# Nanobody recognition of a DUF192 domain-containing protein

## The covered surface

The surface that this nanobody covered on its target, a DUF192 domain-containing protein from Coriobacteriaceae, combined a helical stretch, strands and loops. It was rich in aromatic and aliphatic side chains, interspersed with arginines. All structures and binding effects described here were computed, not measured.

Target sequence: MSFKYDIPCVATTRSGAEVPLSLRAAKTFRDKAIGYMGARSIAKFCGTVYSRGRSFHTLFMRIPVDVCWIGRFDPSNQSWPVVSLDASVAPWRILFAPRGAVGGIEVAPGTFTESDRPLLIRRLD

Starting nanobody: QVQLQESGGGLVQPGGSLRLSCAASGRTDNAVFGSWFRQAPGKEREFVAVAIRFVPLTFYADSVQGRFTVSRDDAKNTVYLQMNSLKPEDTAVYYCAITVLDDNGIYKMYWGQGTQVTVSA

Backbone model:
């Protein structure tokens, strides 16, 4: 199964590092419910943005995933603020949005570290 | 709240078939996943199969792929597991689980009490 990652982004981390990302948007109930269920890998620097969601899951997944919890998209800056990072979340977990988060971005595991977490993810298109 | 009751377990010879049922009662209109897990003696509970509501998509553990089929009957609020070509290593207690997305947008998982499947010559 392959995904179309058509949203170029850059994450800026606590240290100021810039990490390129290629995202897809979860638009349908199917996209949101399934996520990366059954996937054996996620392409490096690729992921999925869920602009709204109070709870995510890694149920039925085969691989871990990095979860960036995001606030509301800021159209003036073309960006999502990152509230927090759950790095390398194992399969078989149910996650709850922390205070201030309205959605999340799932990316390939090991994209970020908690010590140098992303603060902002900006769309480049 | 959701209450789950499994049925259809039993003793069967290798190569045989069984069909498990999981009847859900209570509020089920918000169910997203219907799934099966199993636990053999001395082992951790392991995933077997999942059916996703509203889409014709299912996932299976590698050990049962091609032999087991999970399905749903949403009118009866029931999840099924058809088990064919059974092997002694399929011997376990089989648990139904229903995952809901509640009115607050929170995922929750509910479990049945289990039904024994024994595959023995």

Residues are numbered sequentially along each chain, without an antibody numbering scheme. Each variant was built on and compared with the current lead, initially the starting nanobody.

## Around target H57 and the strands

For I52→R + Y107→F, the predicted outcome was a large loss of affinity. Binder I52, in CDR2, had rested against target I34 and M37. Binder Y107, in CDR3, had lain against target S55, F56, H57 and I94, with a backbone hydrogen bond to S55. The variant could not be placed reliably on the target and was dropped. A charge beside nonpolar residues is a plausible cause, but its effect could not be separated from that of the lost tyrosine hydroxyl.

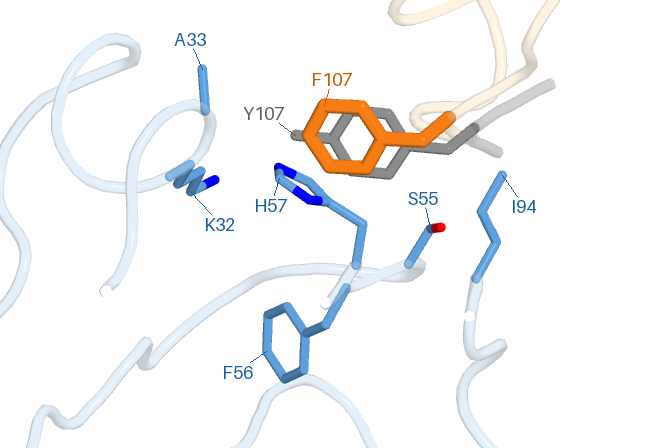
Y107→F beside target K32, A33, S55, F56, H57 and I94, with the old side chain gray, the new one orange and target residues blue. Here and below, any dashes link polar atoms that lie close in one sampled model; the text follows the consensus of the predictions, so the two can differ.

The F33→M variant was predicted to bind far more weakly than the current lead and was set aside. In CDR1, the binder's F33 ring had touched target A33, M37, H57 and F60, linking helix, strand and loop. Methionine yielded no dependable model of the complex. Although hydrophobic, its flexible chain probably could not substitute for a flat, rigid ring.

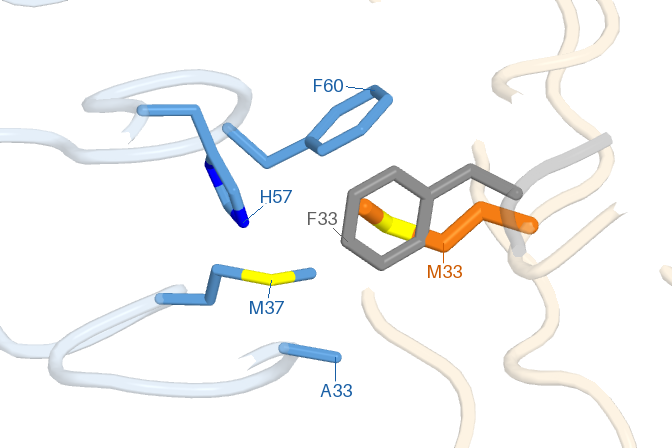
F33→M among target A33, M37, H57 and F60.

Carrying I106→H + Y107→W, the binder was expected to attach more firmly, and it became the current lead. Binder H106 kept isoleucine's contacts with target R54 and F96 and added S55. Binder W107 retained tyrosine's contacts, reached target A33 and gained a hydrogen bond to the backbone of target S55. Elsewhere in CDR3, L101 met target F29. The broad indole and its NH donor may suit this strand surface, though neither replacement could be credited alone.

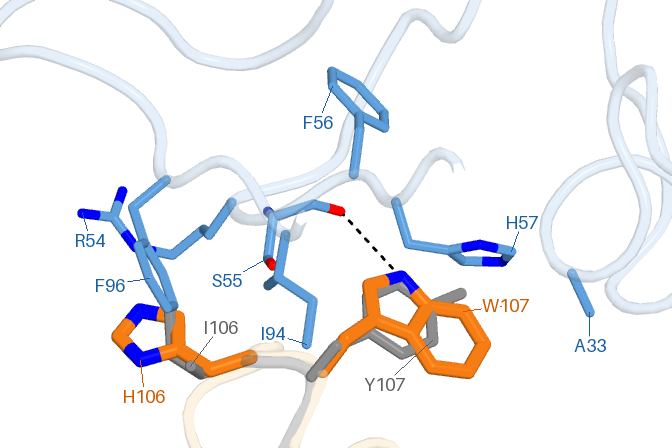
I106→H + Y107→W with target A33, R54, S55, F56, H57, I94 and F96.

H106→F kept predicted binding about steady, so histidine stayed. Both rings lay against target R54, S55 and F96, suggesting that histidine's polar nitrogens offered no particular advantage here.

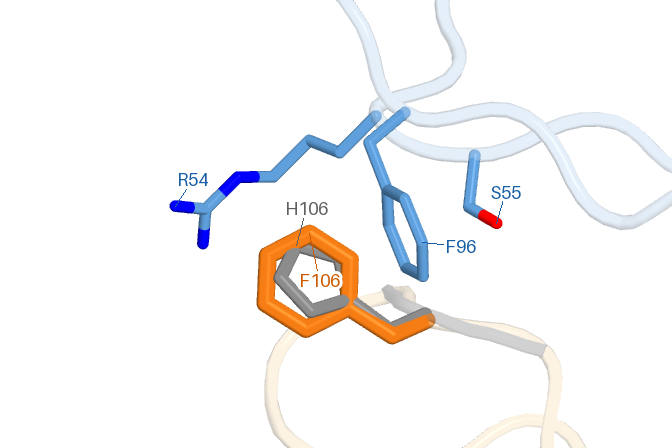
H106→F beside target R54, S55 and F96.

## The helical stretch

For F54→W, the computed outcome was essentially unchanged affinity. Binder F54, in CDR2, had only grazed target F29, whereas tryptophan settled against F29 and R30. Binder L57 gained contact with target I34, while binder H106 lost target R54. The larger ring brought no evident net benefit, and phenylalanine was retained.

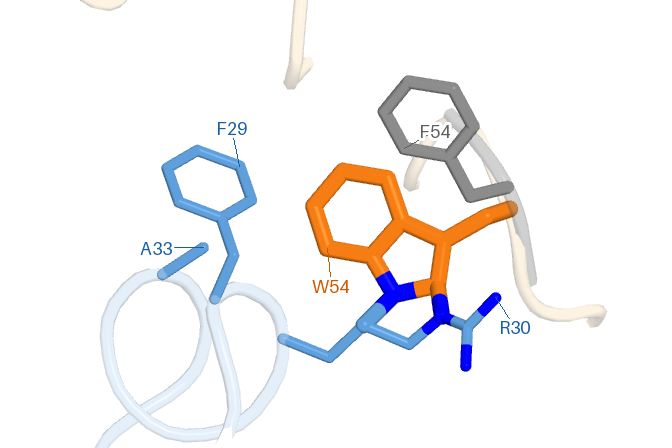
F54→W near target F29, R30 and A33.

Modelled binding of the F33→Y variant was stronger than that of the current lead, which it replaced. The ring still touched target A33, M37, H57 and F60, and the residue now formed hydrogen bonds to H57 and the backbone of A33. Binder L57 also gained target I34, although binder I52, L101 and W107 lost target M37, F29 and A33, respectively. A hydroxyl is costly to bury unless it finds partners, and the new bonds probably repaid that cost.

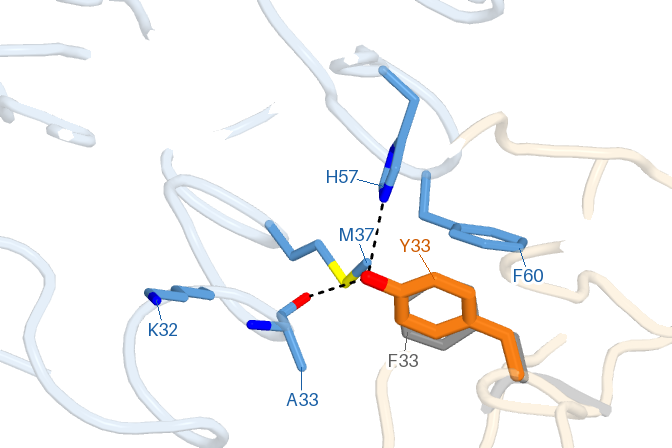
F33→Y among target K32, A33, M37, H57 and F60.

## Along the target from R54 to F60

With N104→D, the binder was expected to attach about as firmly as before, and the replacement was not kept. Binder N104, in CDR3, had made a backbone hydrogen bond to target R54, which aspartate scarcely reached. No salt bridge appeared despite the opposite charges, and the original bond seemed to matter little.

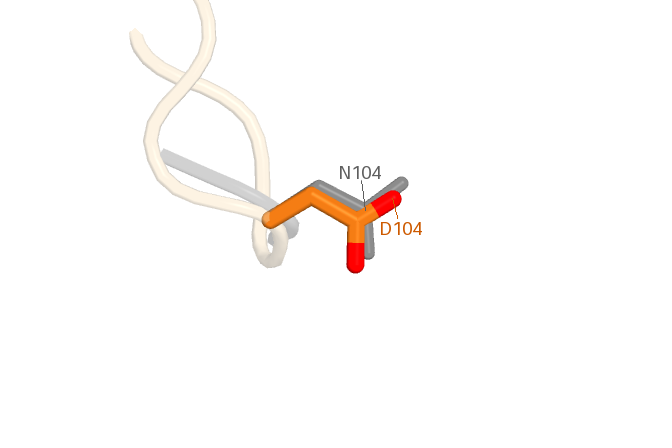
N104→D, with no target residue close enough to be drawn.

S35→N sharply lowered predicted binding and was discarded. Both side chains touched target F60 from CDR1, but with asparagine present, the binder's framework residue F37 lost its own contact with that ring. The larger amide may have crowded a closely fitted site where serine had room.

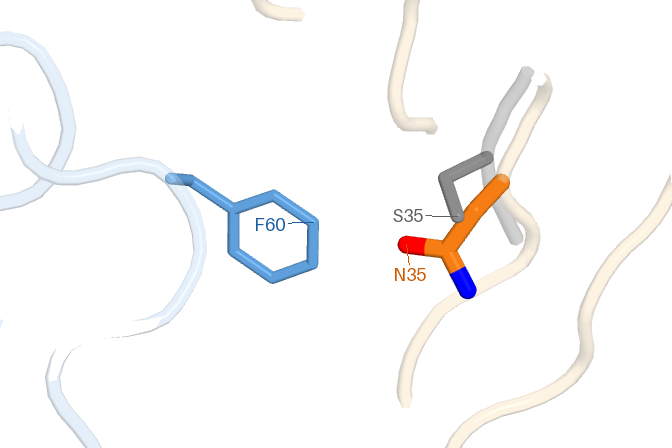
S35→N beside target F60.

The predicted result of W107→I was a loss of affinity, so tryptophan remained. Isoleucine still touched target H57 and I94 but gave up the packing against S55 and F56 and the hydrogen bonds to S55. A new backbone hydrogen bond from binder G105 to target S55 apparently did not compensate. Spanning this surface seemed to call for a broad ring.

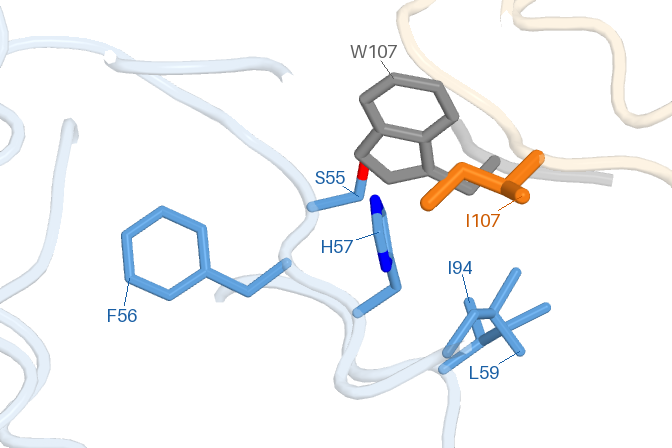
W107→I with target S55, F56, H57, L59 and I94.

Computed binding of the V50→P variant was far weaker than that of the current lead, which stood. Binder V50, in CDR2, had pressed against target F60, and with proline no reliable bound arrangement emerged. Proline lacks a backbone NH and restricts the chain, so it may have distorted this part of the nanobody.

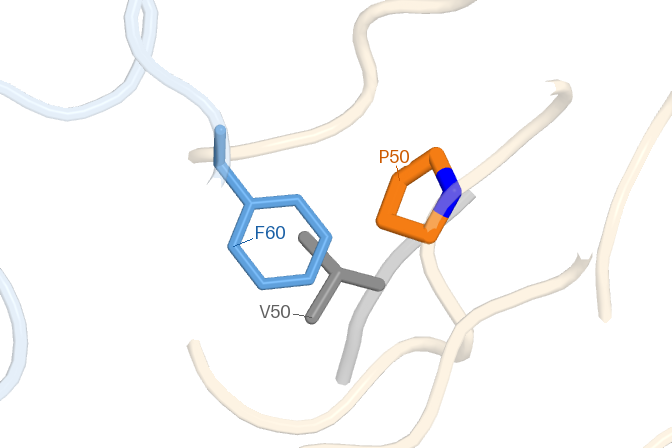
V50→P beside target F60.

## CDR2 and the surroundings of target R30

Bearing V55→F, the binder was predicted to hold the target less firmly, and valine was kept. In the current lead, binder V55 nestled among target F29, R30 and I34, but phenylalanine touched only R30. The ring was presumably unable to fit where the compact side chain had sat.

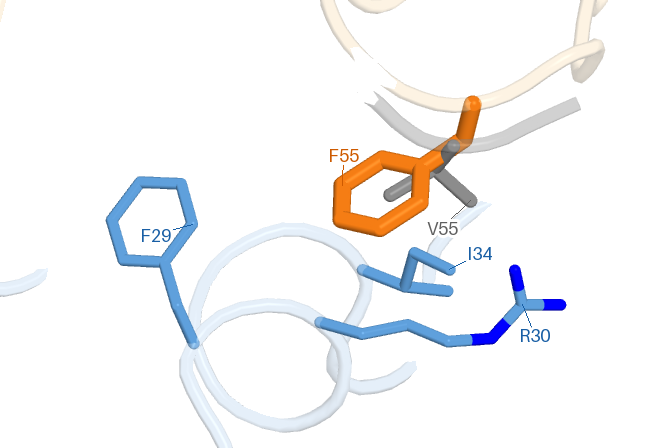
V55→F near target F29, R30 and I34.

Together, V50→I + L57→T lowered modelled binding and were not carried forward. Binder I50 kept target F60 and added M37. Binder T57 exchanged leucine's packing against target R30 for a hydrogen bond and stayed against target I34, which binder F59 now also touched. These mostly added contacts did not explain the decline, and neither replacement was tested alone.

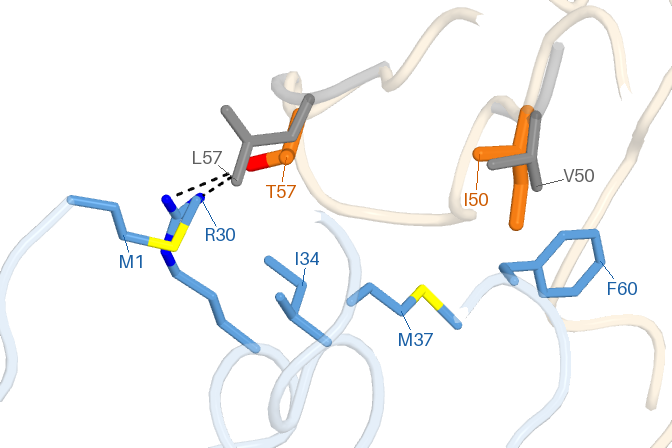
V50→I + L57→T with target M1, R30, I34, M37 and F60.

For V55→L + T99→F, the prediction was a large loss of affinity, leaving the current lead in place. Binder L55 preserved valine's contacts with target F29, R30 and I34. In CDR3, binder F99 pressed against target L59 and F60, which threonine had only brushed. Crowding near F60 is one possible reading, but the extra bulk at binder position 55 could also have contributed.

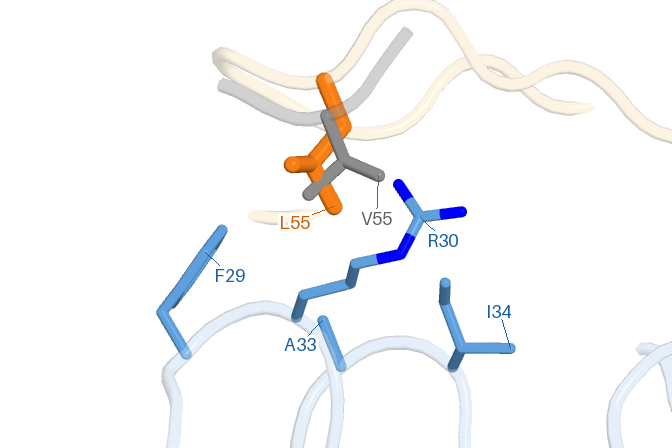
V55→L near target F29, R30, A33 and I34.

The L57→D variant was predicted to bind more strongly than the current lead and took its place. Aspartate maintained leucine's contacts with target R30 and I34 and added a salt bridge to R30. Binder I52 and F59 both gained contact with target I34. Charge pairing probably supplied something that neither leucine nor neutral threonine could, perhaps helped by the neighbouring packing.

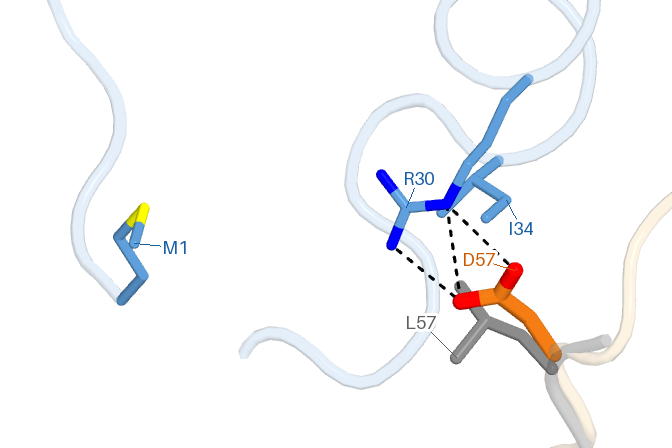
L57→D with target M1, R30 and I34.

## The CDR1 and CDR3 contacts

Carrying Y33→T + H106→M, the binder was expected to attach less firmly, and the pair was dropped. Binder T33 touched only target F60, losing tyrosine's hydrogen bonds and its packing against target A33, M37 and H57. Binder M106 kept target F96 but traded S55 for R54. Binder V32 gained target A33, while binder W107 lost target I94. The missing tyrosine offered the likeliest explanation, although the two effects were not separated.

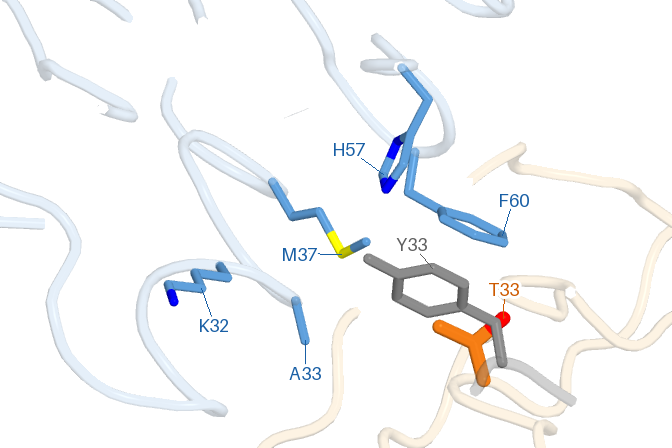
Y33→T among target K32, A33, M37, H57 and F60.

## The interface as a whole

The best design combined F33→Y + L57→D + I106→H + Y107→W. It was predicted to bind far better than the starting nanobody, and its interface was modelled with confidence.

Final nanobody: QVQLQESGGGLVQPGGSLRLSCAASGRTDNAVYGSWFRQAPGKEREFVAVAIRFVPDTFYADSVQGRFTVSRDDAKNTVYLQMNSLKPEDTAVYYCAITVLDDNGHWKMYWGQGTQVTVSA

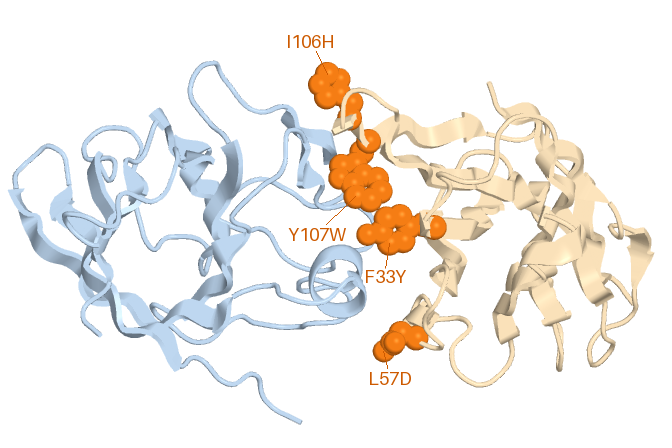
The whole final complex, with the target pale blue, the binder pale orange and the side chains that differ from the start as orange spheres.

The predictions favored aromatic side chains that could also form hydrogen bonds: tyrosine at binder position 33, between target A33 and H57, and tryptophan at 107, along target S55 to H57. They also favored aspartate at binder position 57, opposite target R30. Histidine and phenylalanine served about equally at binder position 106, while a larger ring at 54 or an acid at 104 added nothing evident.

Around target F60, the preferred arrangement was the original one: small S35, compact V50 and the framework rings F37 and F47 of the binder. Those rings also covered target W92, and binder D62 paired with target R40 and R62, though these framework positions were never varied. The predictions argued against removing the rings at binder positions 33 and 107, and against asparagine at 35, proline at 50 or phenylalanine at 55. Arginine at 52 and phenylalanine at 99 were also suspect, but only on the evidence of paired replacements.